Each mutant here is made against the polymerase beta nucleotidyltransferase domain-containing protein, from Bacteria.

Target sequence: MIKTYAVPAIINEKVRKYFEAILPSSEIITVYIFGSQVRGSIQNASDIDIAILFDEPAYKNDPIGTSAPAYLAATRVGLATALETDVTILNTASLEIAYEVITSGICLVNTDEEKKITYEITLRGMYYDFKPFLEEIRSECIASL
Binder sequence, the first template: MEFAIKLFNKFYGQMLDDVLIQAYLTNGGIPILSDEQKKKFIEVFKKNFDEYIKEAEELEKKQ

This is the structural model for those sequences.
Amino acid sequence: MIKTYAVPAIINEKVRKYFEAILPSSEIITVYIFGSQVRGSIQNASDIDIAILFDEPAYKNDPIGTSAPAYLAATRVGLATALETDVTILNTASLEIAYEVITSGICLVNTDEEKKITYEITLRGMYYDFKPFLEEIRSECIASL
Amino acid sequence: MEFAIKLFNKFYGQMLDDVLIQAYLTNGGIPILSDEQKKKFIEVFKKNFDEYIKEAEELEKKQ
């Protein structure tokens, strides 16, 4: 079992600050942090992994306009913390990454509780349906050395 | 300033990759941006870069 650690308050503060600043004109549903910053010690986790869920129609209709402010906000987080930052767009992420985000990540920004819950339930269901298939493919890759 | 520029260029590349994935899903498996989307991407890049560099320069002056 992987233990989650408390994310340093400064990282939480910067992520909230920069993403909340763009909310009035953004289509952001949620912002999470995940990955090594959440799972491990600070000494072993140098990158900030940020995951963003956009309103699906908005992102499909204008992925550039919808996502650009969020990438700029993420860049500002990296600049302010002097840490490398990565962004994952949950709308197009793999099931495995998205499942990691919603199950072991920390949601720092939530603009629509109903859409967040619907997304997470749907994703868990999709992952559960595909988990046995993914495990079979992994076994086939190992067996086919 | 080197770190700041490197970080922005990384995110510009990540943004392009994510936009191309969405185009792939929208265009029946072909990751093509329209001419209008290409122009918009360049405009957004230039605007965001200018804003970001000013912020990075101000941060350096505090040191």
């Amino acid at each position: 079992m992987i233990k989650t650690y408390a994310v340093p308050a400064i990282i939480n503060e910067k992520v909230r600050k920069y993403f909340e600043a763009i909310l009035p004109s953004s289509e952001i549903i949620t912002v999470y942090i995940f990955g090594s910053q959440v799972r491990g010690s600070i000494q072993n986790a140098s990158d900030i992994d940020i995951a963003i869920l956009f309103d699906e129609p908005a992102y499909k209709n204008d992925p550039i306009g919808t996502s650009a402010p969020a990438y700029l906000a993420a860049t500002r987080v990296g600049l302010a913390t002097a840490l490398e930052t990565d962004v994952t767009i949950l709308n197009t992420a793999s099931l495995e990454i998205a499942y990691e985000v919603i199950t072991s990540g920390i949601c720092l920004v939530n603009t629509d509780e109903e859409k967040k819950i619907t997304y997470e339930i749907t994703l868990r269901g999709m992952y559960y349906d595909f988990k046995p298939f993914l495990e079979e493919i992994r076994s086939e890759c190992i067996a086919s050395l | 300033m080197e770190f700041a520029i490197k970080l922005f260029n990384k995110f510009y590349g990540q943004m392009l990759d994510d936009v191309l994935i969405q185009a792939y899903l929208t265009n029946g498996g072909i990751p093509i941006l329209s001419d209008e989307q290409k122009k918009k991407f360049i405009e957004v890049f230039k605007k965001n870069f200018d804003e970001y560099i000013k912020e990075a320069e101000e941060l350096e002056k505090k040191q």

Computed models, not laboratory measurements, supply both the structures and the verdicts below, so every outcome is a prediction.

Q: Would K to E at position 6 together with D to P at position 18 be a step backward for this binder?

A: Yes, predicted binding worsens, and the template stays as it is. Both positions are in the binder's helix 1. In the template, K6 sits loosely near the target's E84, while D18 hydrogen-bonds to Y71 through its side chain and to Y59 through its backbone, and packs against I89. The mutant's new contacts can't be modelled with confidence. A likely factor is charge: glutamate puts a negative group near E84, and proline removes the one D18 carries. The two effects can't be separated here.

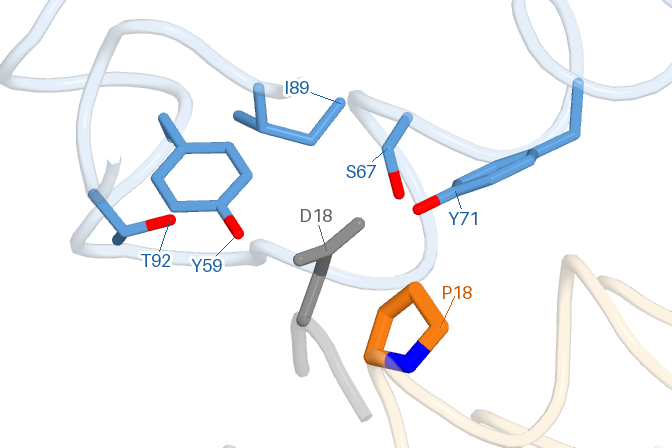
Close-up of D to P at position 18, with the old side chain in gray, the new one in orange and target residues including Y59, Y71 and I89 in blue. Throughout, dashed lines are the polar contacts of just the one model drawn; a bond that most other predictions lack is treated as absent in the text.

Q: Where does the mutant with Q to M at position 14 and N to F at position 48 land relative to the template?

A: Below it, by prediction, so neither substitution is kept. Q14, in the middle of helix 1, hydrogen-bonds to the target's D86; N48, on helix 2, packs against L72. The model doesn't settle on a reliable placement for either replacement. Methionine's side chain can't form an ordinary hydrogen bond to D86, which may account for part of the loss, but the phenylalanine could be responsible too.

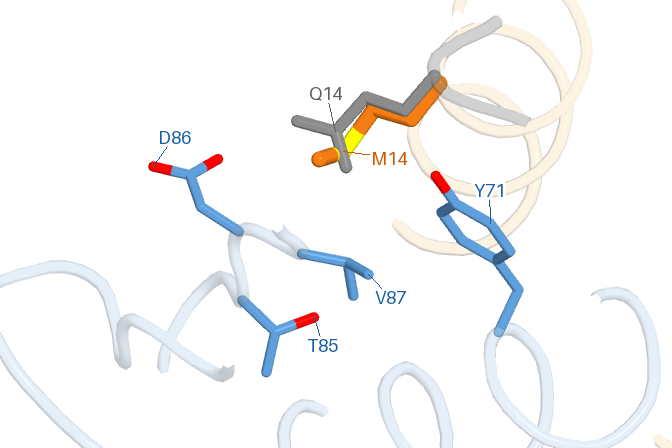
Close-up of Q to M at position 14, with the target's Y71, T85, D86 and V87.

Q: Classify the effect of L to M at position 7 plus D to K at position 18 on predicted interface affinity: enhancing, neutral, or detrimental?

A: Detrimental, and the template is unchanged. L7, near the start of helix 1, packs against the target's T75 and G78. D18 has the contacts to Y59, Y71 and I89 already described. Neither new side chain gets a trustworthy position. Leucine to methionine keeps the side chain nonpolar, whereas aspartate to lysine reverses a charge, so the change at 18 looks like the more drastic one. That is an inference, as the pair is tested only together.

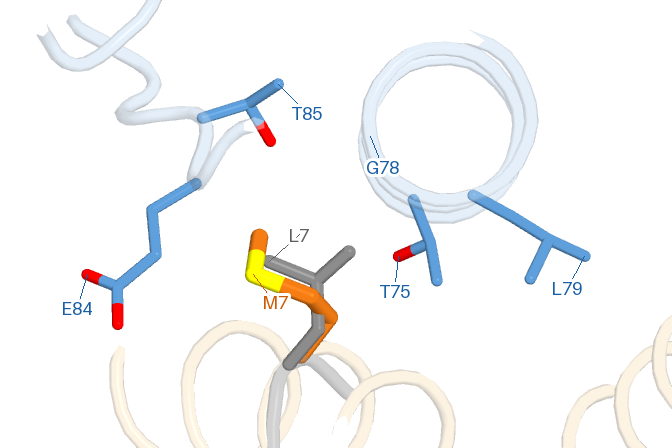
Close-up of L to M at position 7, with target residues including T75, G78 and E84.

Q: Would D to S at position 17 with K to Q at position 40 be a step backward?

A: No, a step forward: the mutant is predicted to bind better, and both substitutions carry into the new template. D17, on helix 1, has no steady contact with the target before or after. K40, on helix 2, forms a salt bridge with the target's D62 and packs against I64; Q40 keeps the I64 packing and hydrogen-bonds to D62 instead. M15 of the binder also gains packing on I64. Glutamine is evidently tolerated beside D62, but the contacts don't show why the pair does better.

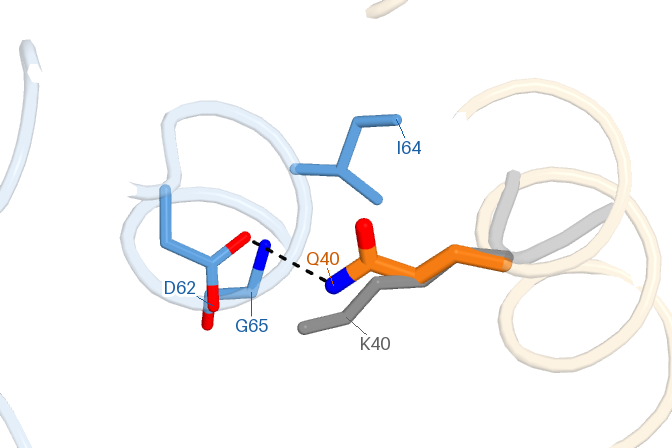
Close-up of K to Q at position 40, with the target's D62, I64 and G65.

Q: Where does the mutant with D to S at position 18 land relative to the template?

A: Far below it, by prediction, and the aspartate stays. This substitution is made alone, so the loss belongs to position 18. There D18 hydrogen-bonds to the target's Y71 and packs against I89; the serine's contacts can't be assigned confidently. Serine is polar too, so polarity alone doesn't seem to be enough. It is smaller and uncharged, and either difference may matter.

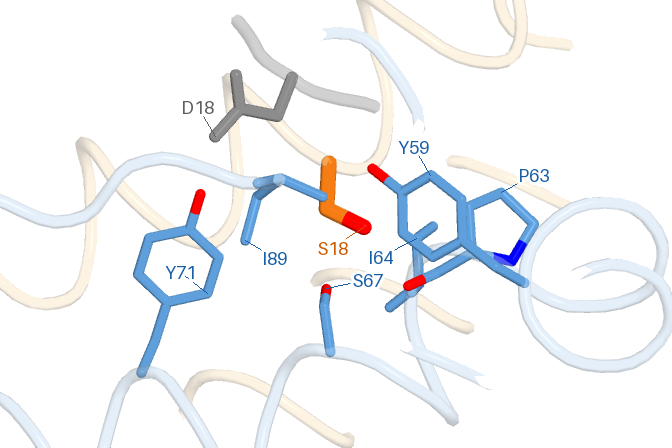
Close-up of D to S at position 18, the variant laid onto the template's pose, with target residues including Y59, Y71 and I89.

Q: Classify the effect of D to P at position 18 plus Y to L at position 52 on predicted affinity: enhancing, neutral, or detrimental?

A: Strongly detrimental, so the template holds. Y52, on helix 2, packs against the target's L72, T75 and L79, and D18 touches Y71 and I89. No dependable contacts emerge for either replacement. Proline again removes the charge at 18, a probable contributor. Leucine is nonpolar but lacks an aromatic ring, and its share of the loss is unknown.

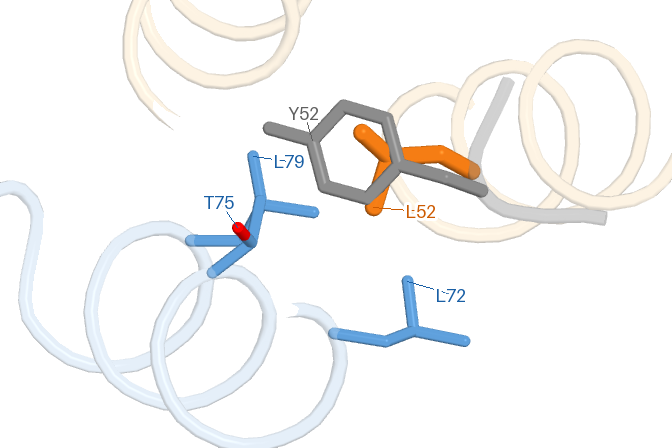
Close-up of Y to L at position 52, with the target's L72, T75 and L79.

Q: Would F to I at position 11 together with M to Q at position 15 be a step backward?

A: Yes, predicted binding worsens by a wide margin, and neither substitution is kept. These neighbors sit one turn apart on helix 1. F11 packs against the target's Y71, A74, T75, T85, D86 and V87; M15 packs against I64, A68 and Y71. The variant's own contacts remain uncertain. Glutamine puts a polar group where M15 meets largely nonpolar surface, a plausible cost, but the pair doesn't show which change matters more.

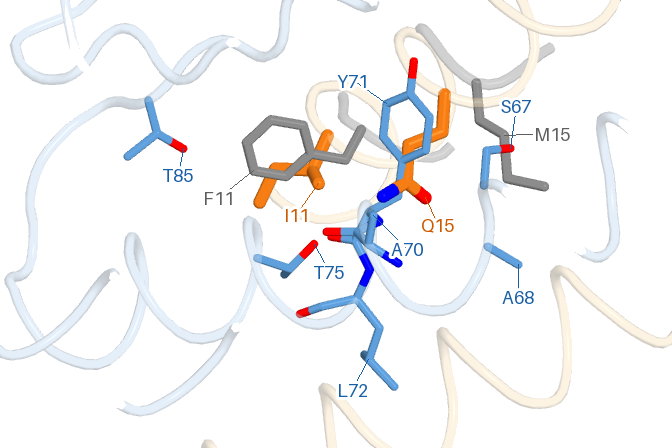
Close-up of F to I at position 11 and M to Q at position 15, the variant laid onto the template's pose, with target residues including A68, Y71, T75 and T85.

Q: Where does the mutant with L to Y at position 7 land relative to the template?

A: Below it, in the model's estimate, so leucine stays. L7 packs against the target's T75 and G78, and the tyrosine has no reliably predicted placement there. Tyrosine is much larger and carries a polar hydroxyl, so a poor fit in size is a reasonable guess.

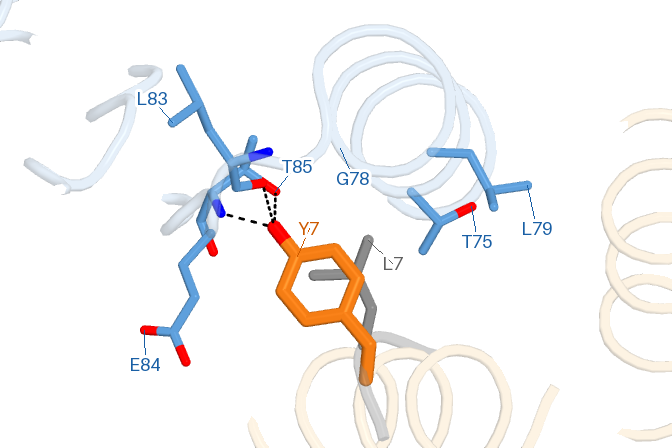
Close-up of L to Y at position 7, with target residues including T75, G78 and E84.

Q: Classify the effect of Y to F at position 52 on predicted affinity: enhancing, neutral, or detrimental?

A: Detrimental, and the tyrosine stays. This time the new contacts are clear: F52 still packs against the target's L72, T75 and L79, and adds R76. The only chemical difference is the lost hydroxyl, yet Y52 shows no hydrogen bond to the target. The contacts therefore don't explain the result.

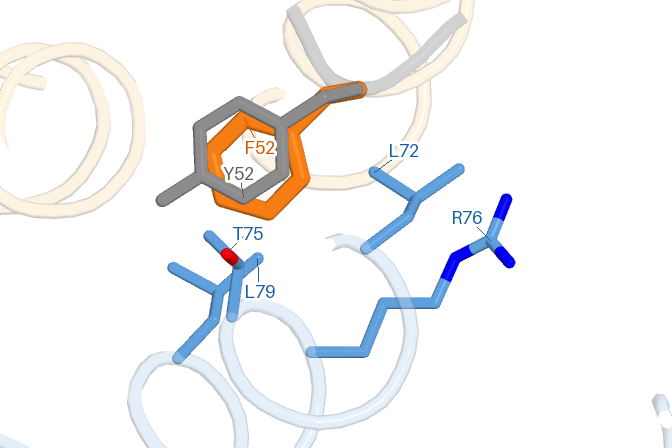
Close-up of Y to F at position 52, with the target's L72, T75, R76 and L79.

Q: Would F to N at position 3 with L to Q at position 25 be a step backward?

A: Yes, predicted binding worsens, and the template is retained. The two residues lie toward opposite ends of helix 1. F3 packs against the target's A82, and L25 comes only loosely near T92. Neither replacement is placed with confidence. Both substitutions trade a nonpolar side chain for a polar one; the loss of F3's packing is the likelier cause, since L25 has little contact to lose.

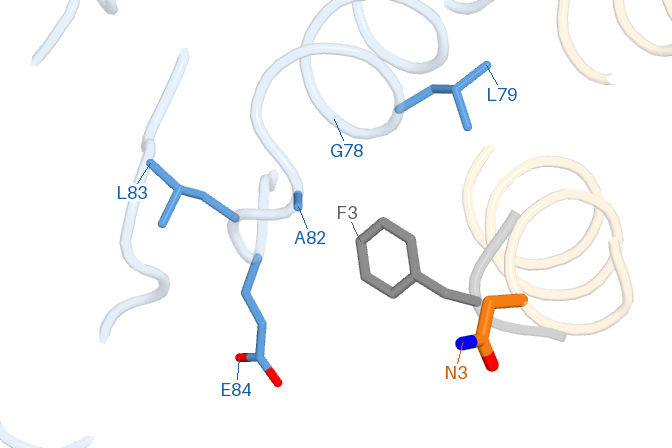
Close-up of F to N at position 3, with target residues including L79, A82 and L83.

Q: Where does the mutant with F to M at position 11 land relative to the template?

A: Far above it, by prediction, and M11 joins the template. Oddly, the contact list shortens: F11 packs against six target residues, M11 only against T75, T85 and V87. Nearby, L7 gains packing on E84, and K10's salt bridge to D86 gives way to one with D47. Methionine is nonpolar without a bulky ring, which may ease the fit, but the contacts alone wouldn't forecast so large a gain.

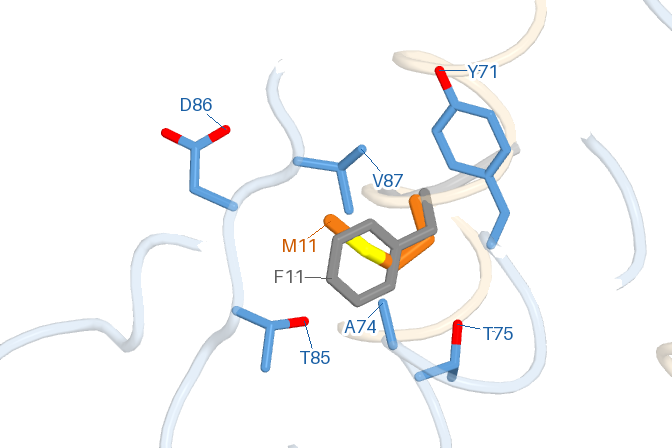
Close-up of F to M at position 11, with target residues including Y71, T75, T85 and V87.

Q: Classify the effect of M to I at position 11 plus N to D at position 48 on predicted affinity: enhancing, neutral, or detrimental?

A: Enhancing, and both substitutions enter the template. I11 packs against the target's Y71, T75 and T85, regaining Y71 and giving up V87. D48 packs against L72 just as N48 does. Around them, K10 returns from D47 to D86, L7 exchanges E84 for T85, and Y12 gains a hydrogen bond to the backbone of L72, while Q37 loses its packing on I64. The restored salt bridge and the new hydrogen bond may help, though the credit can't be divided between the two substitutions.

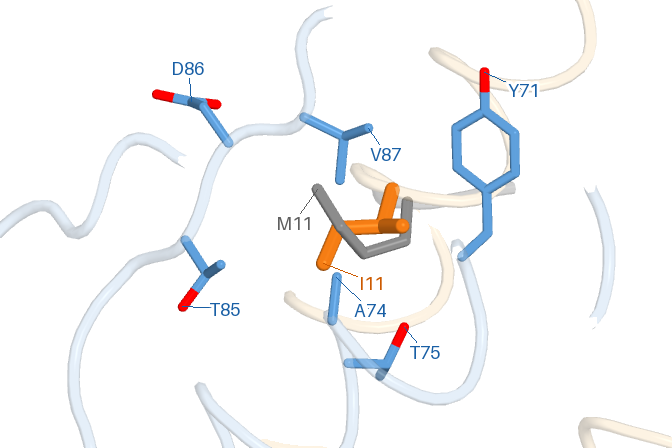
Close-up of M to I at position 11, with target residues including Y71, T75, T85 and V87.

Q: Would F to L at position 8 be a step backward?

A: Yes, predicted binding falls sharply, and phenylalanine stays. F8, on helix 1, packs against the target's T75, and the leucine's contacts aren't resolved. Leucine is also nonpolar, so the missing aromatic ring is the natural suspect. Still, one contact is thin evidence for so large a loss.

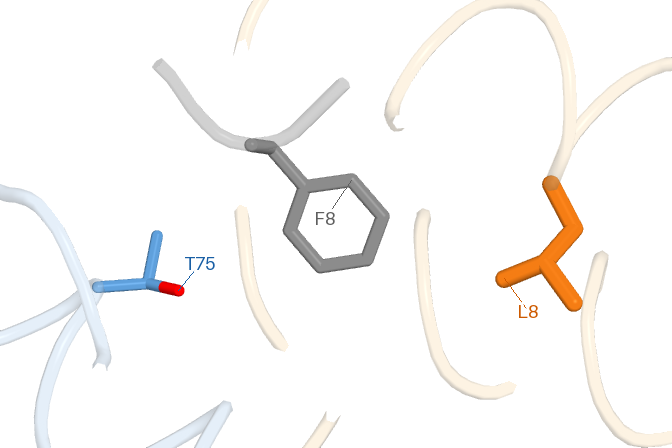
Close-up of F to L at position 8, the variant laid onto the template's pose, with the target's T75.

Q: Where does the mutant with D to S at position 18 and I to V at position 21 land relative to the template?

A: Far below it, by prediction, so nothing changes. D18 still hydrogen-bonds to the target's Y71 and packs against I89; I21, a turn further along helix 1, packs against T92. The model is unsure of both replacements. Serine at 18 is already costly alone in an earlier template, so it is the likelier cause. Valine is only slightly smaller than isoleucine, and its effect isn't isolated.

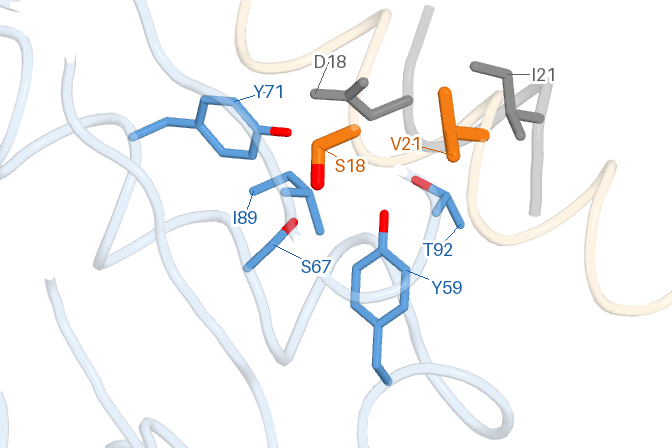
Close-up of D to S at position 18 and I to V at position 21, the variant laid onto the template's pose, with target residues including Y71, I89 and T92.

Q: Classify the effect of E to K at position 57 plus L to H at position 59 on predicted affinity: enhancing, neutral, or detrimental?

A: Strongly detrimental, and the template stands. Both positions are near the end of helix 2. E57 has no steady target contact, while L59 packs against the target's L79. The new contacts are uncertain. Histidine is more polar than leucine and probably suits L79 less well, but a contribution from the charge reversal at 57 can't be excluded.

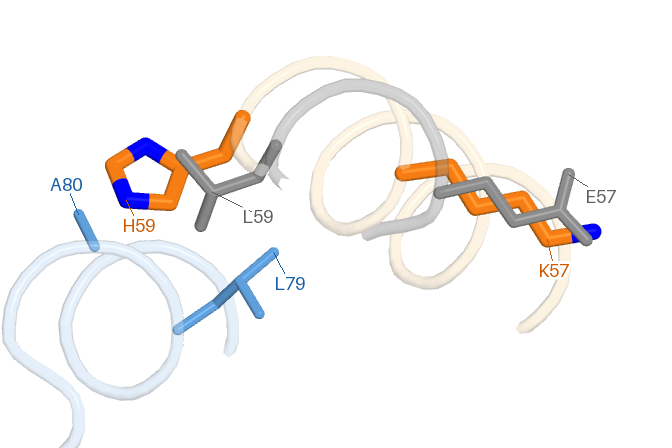
Close-up of L to H at position 59 and E to K at position 57, the variant laid onto the template's pose, with the target's L79 and A80.

Q: Would D to S at position 18, now alone in the current template, be a step backward?

A: Yes, predicted binding again worsens greatly, and D18 is retained. Its hydrogen bond to the target's Y71 and packing on I89 are the contacts at stake, and the serine isn't placed reliably. The same result in two templates suggests that the need for aspartate doesn't depend on what occupies position 11.

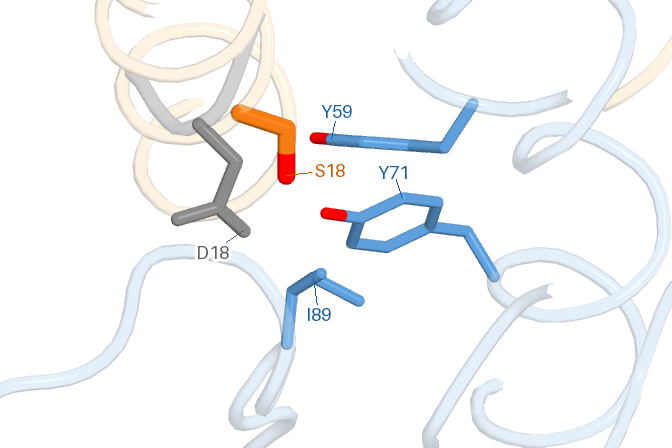
Close-up of D to S at position 18, the variant laid onto the template's pose, with the target's Y59, Y71 and I89.

Q: Where does the mutant with F to M at position 8 and K to H at position 10 land relative to the template?

A: Far below it, by prediction, and both original residues stay. F8 packs against the target's T75. K10 forms salt bridges with E84 and D86 and hydrogen-bonds to the backbone of T85. Neither replacement has a dependable pose. Methionine, like leucine, lacks the ring at 8, and histidine is shorter than lysine and less reliably charged. Either could hurt; the pair doesn't say how much each does.

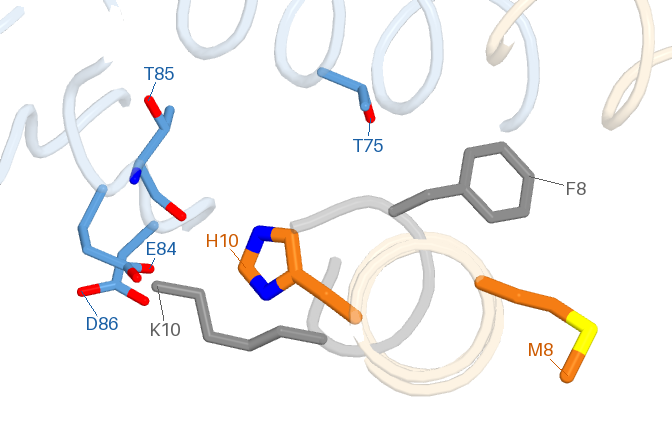
Close-up of F to M at position 8 and K to H at position 10, the variant laid onto the template's pose, with the target's T75, E84, T85 and D86.

Q: Classify the effect of M to F at position 15 plus A to V at position 56 on predicted affinity: enhancing, neutral, or detrimental?

A: Strongly detrimental, so the template is unchanged. M15 packs against the target's I64, A68 and Y71, and A56, on helix 2, packs against L79. The variant's contacts can't be read with confidence. Both new side chains are nonpolar but bulkier, so crowding is a fair inference at either position, or both.

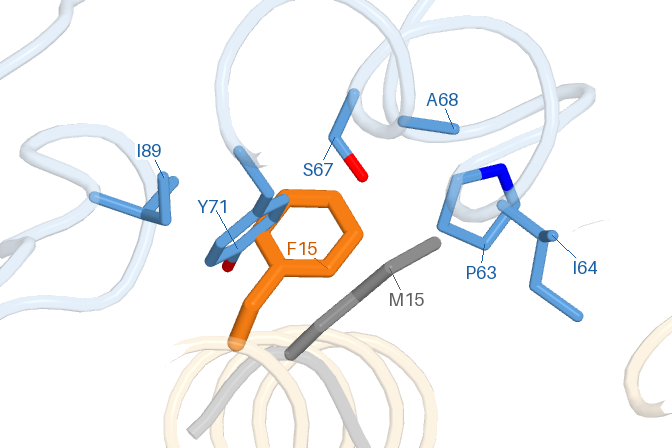
Close-up of M to F at position 15, the variant laid onto the template's pose, with target residues including I64, A68 and Y71.

The best design overall is therefore the mutant that brings in I11 and D48. It differs from the first binder by D to S at 17, K to Q at 40, F to I at 11 and N to D at 48, and is predicted to bind far better.

Final binder sequence: MEFAIKLFNKIYGQMLSDVLIQAYLTNGGIPILSDEQKKQFIEVFKKDFDEYIKEAEELEKKQ

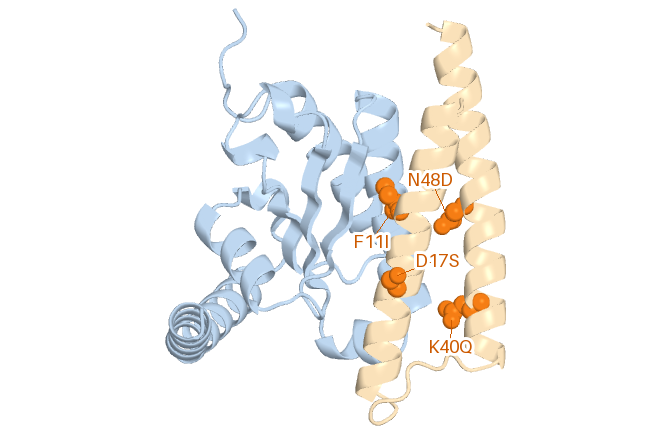
The whole final complex, with the target in pale blue, the binder in pale orange and the side chains that differ from the first binder as orange spheres.

Q: What does this target want from a binder?

A: The predictions favor a helix 1 that is nonpolar where it packs and charged or polar where it meets the target's acidic strand. Position 8 favors phenylalanine, since leucine alone is costly. Position 7 favors leucine over tyrosine. Position 11 favors a nonpolar side chain without a ring: methionine clearly beats phenylalanine, and isoleucine does well alongside D48. Isoleucine's earlier failure came with glutamine at 15, which makes that glutamine the likelier culprit. Methionine is the safe choice at 15, and a nonpolar residue seems preferable at 3, though both rest on paired changes.

Aspartate at 18 is the firmest requirement: serine fails alone in two templates, and proline and lysine appear only in losing pairs. Lysine at 10, facing E84 and D86, and glutamine at 14, facing D86, look worth keeping, with less certainty. On helix 2, tyrosine at 52 is favored even over phenylalanine, for reasons the contacts don't reveal. Glutamine at 40 is accepted beside D62, and leucine at 59 probably suits L79. E51 and E55 pair with R76, but no mutant tests them. What the predictions advise against is removing the charge at 18, losing the ring at 8 and, more tentatively, adding bulk or polarity at 15.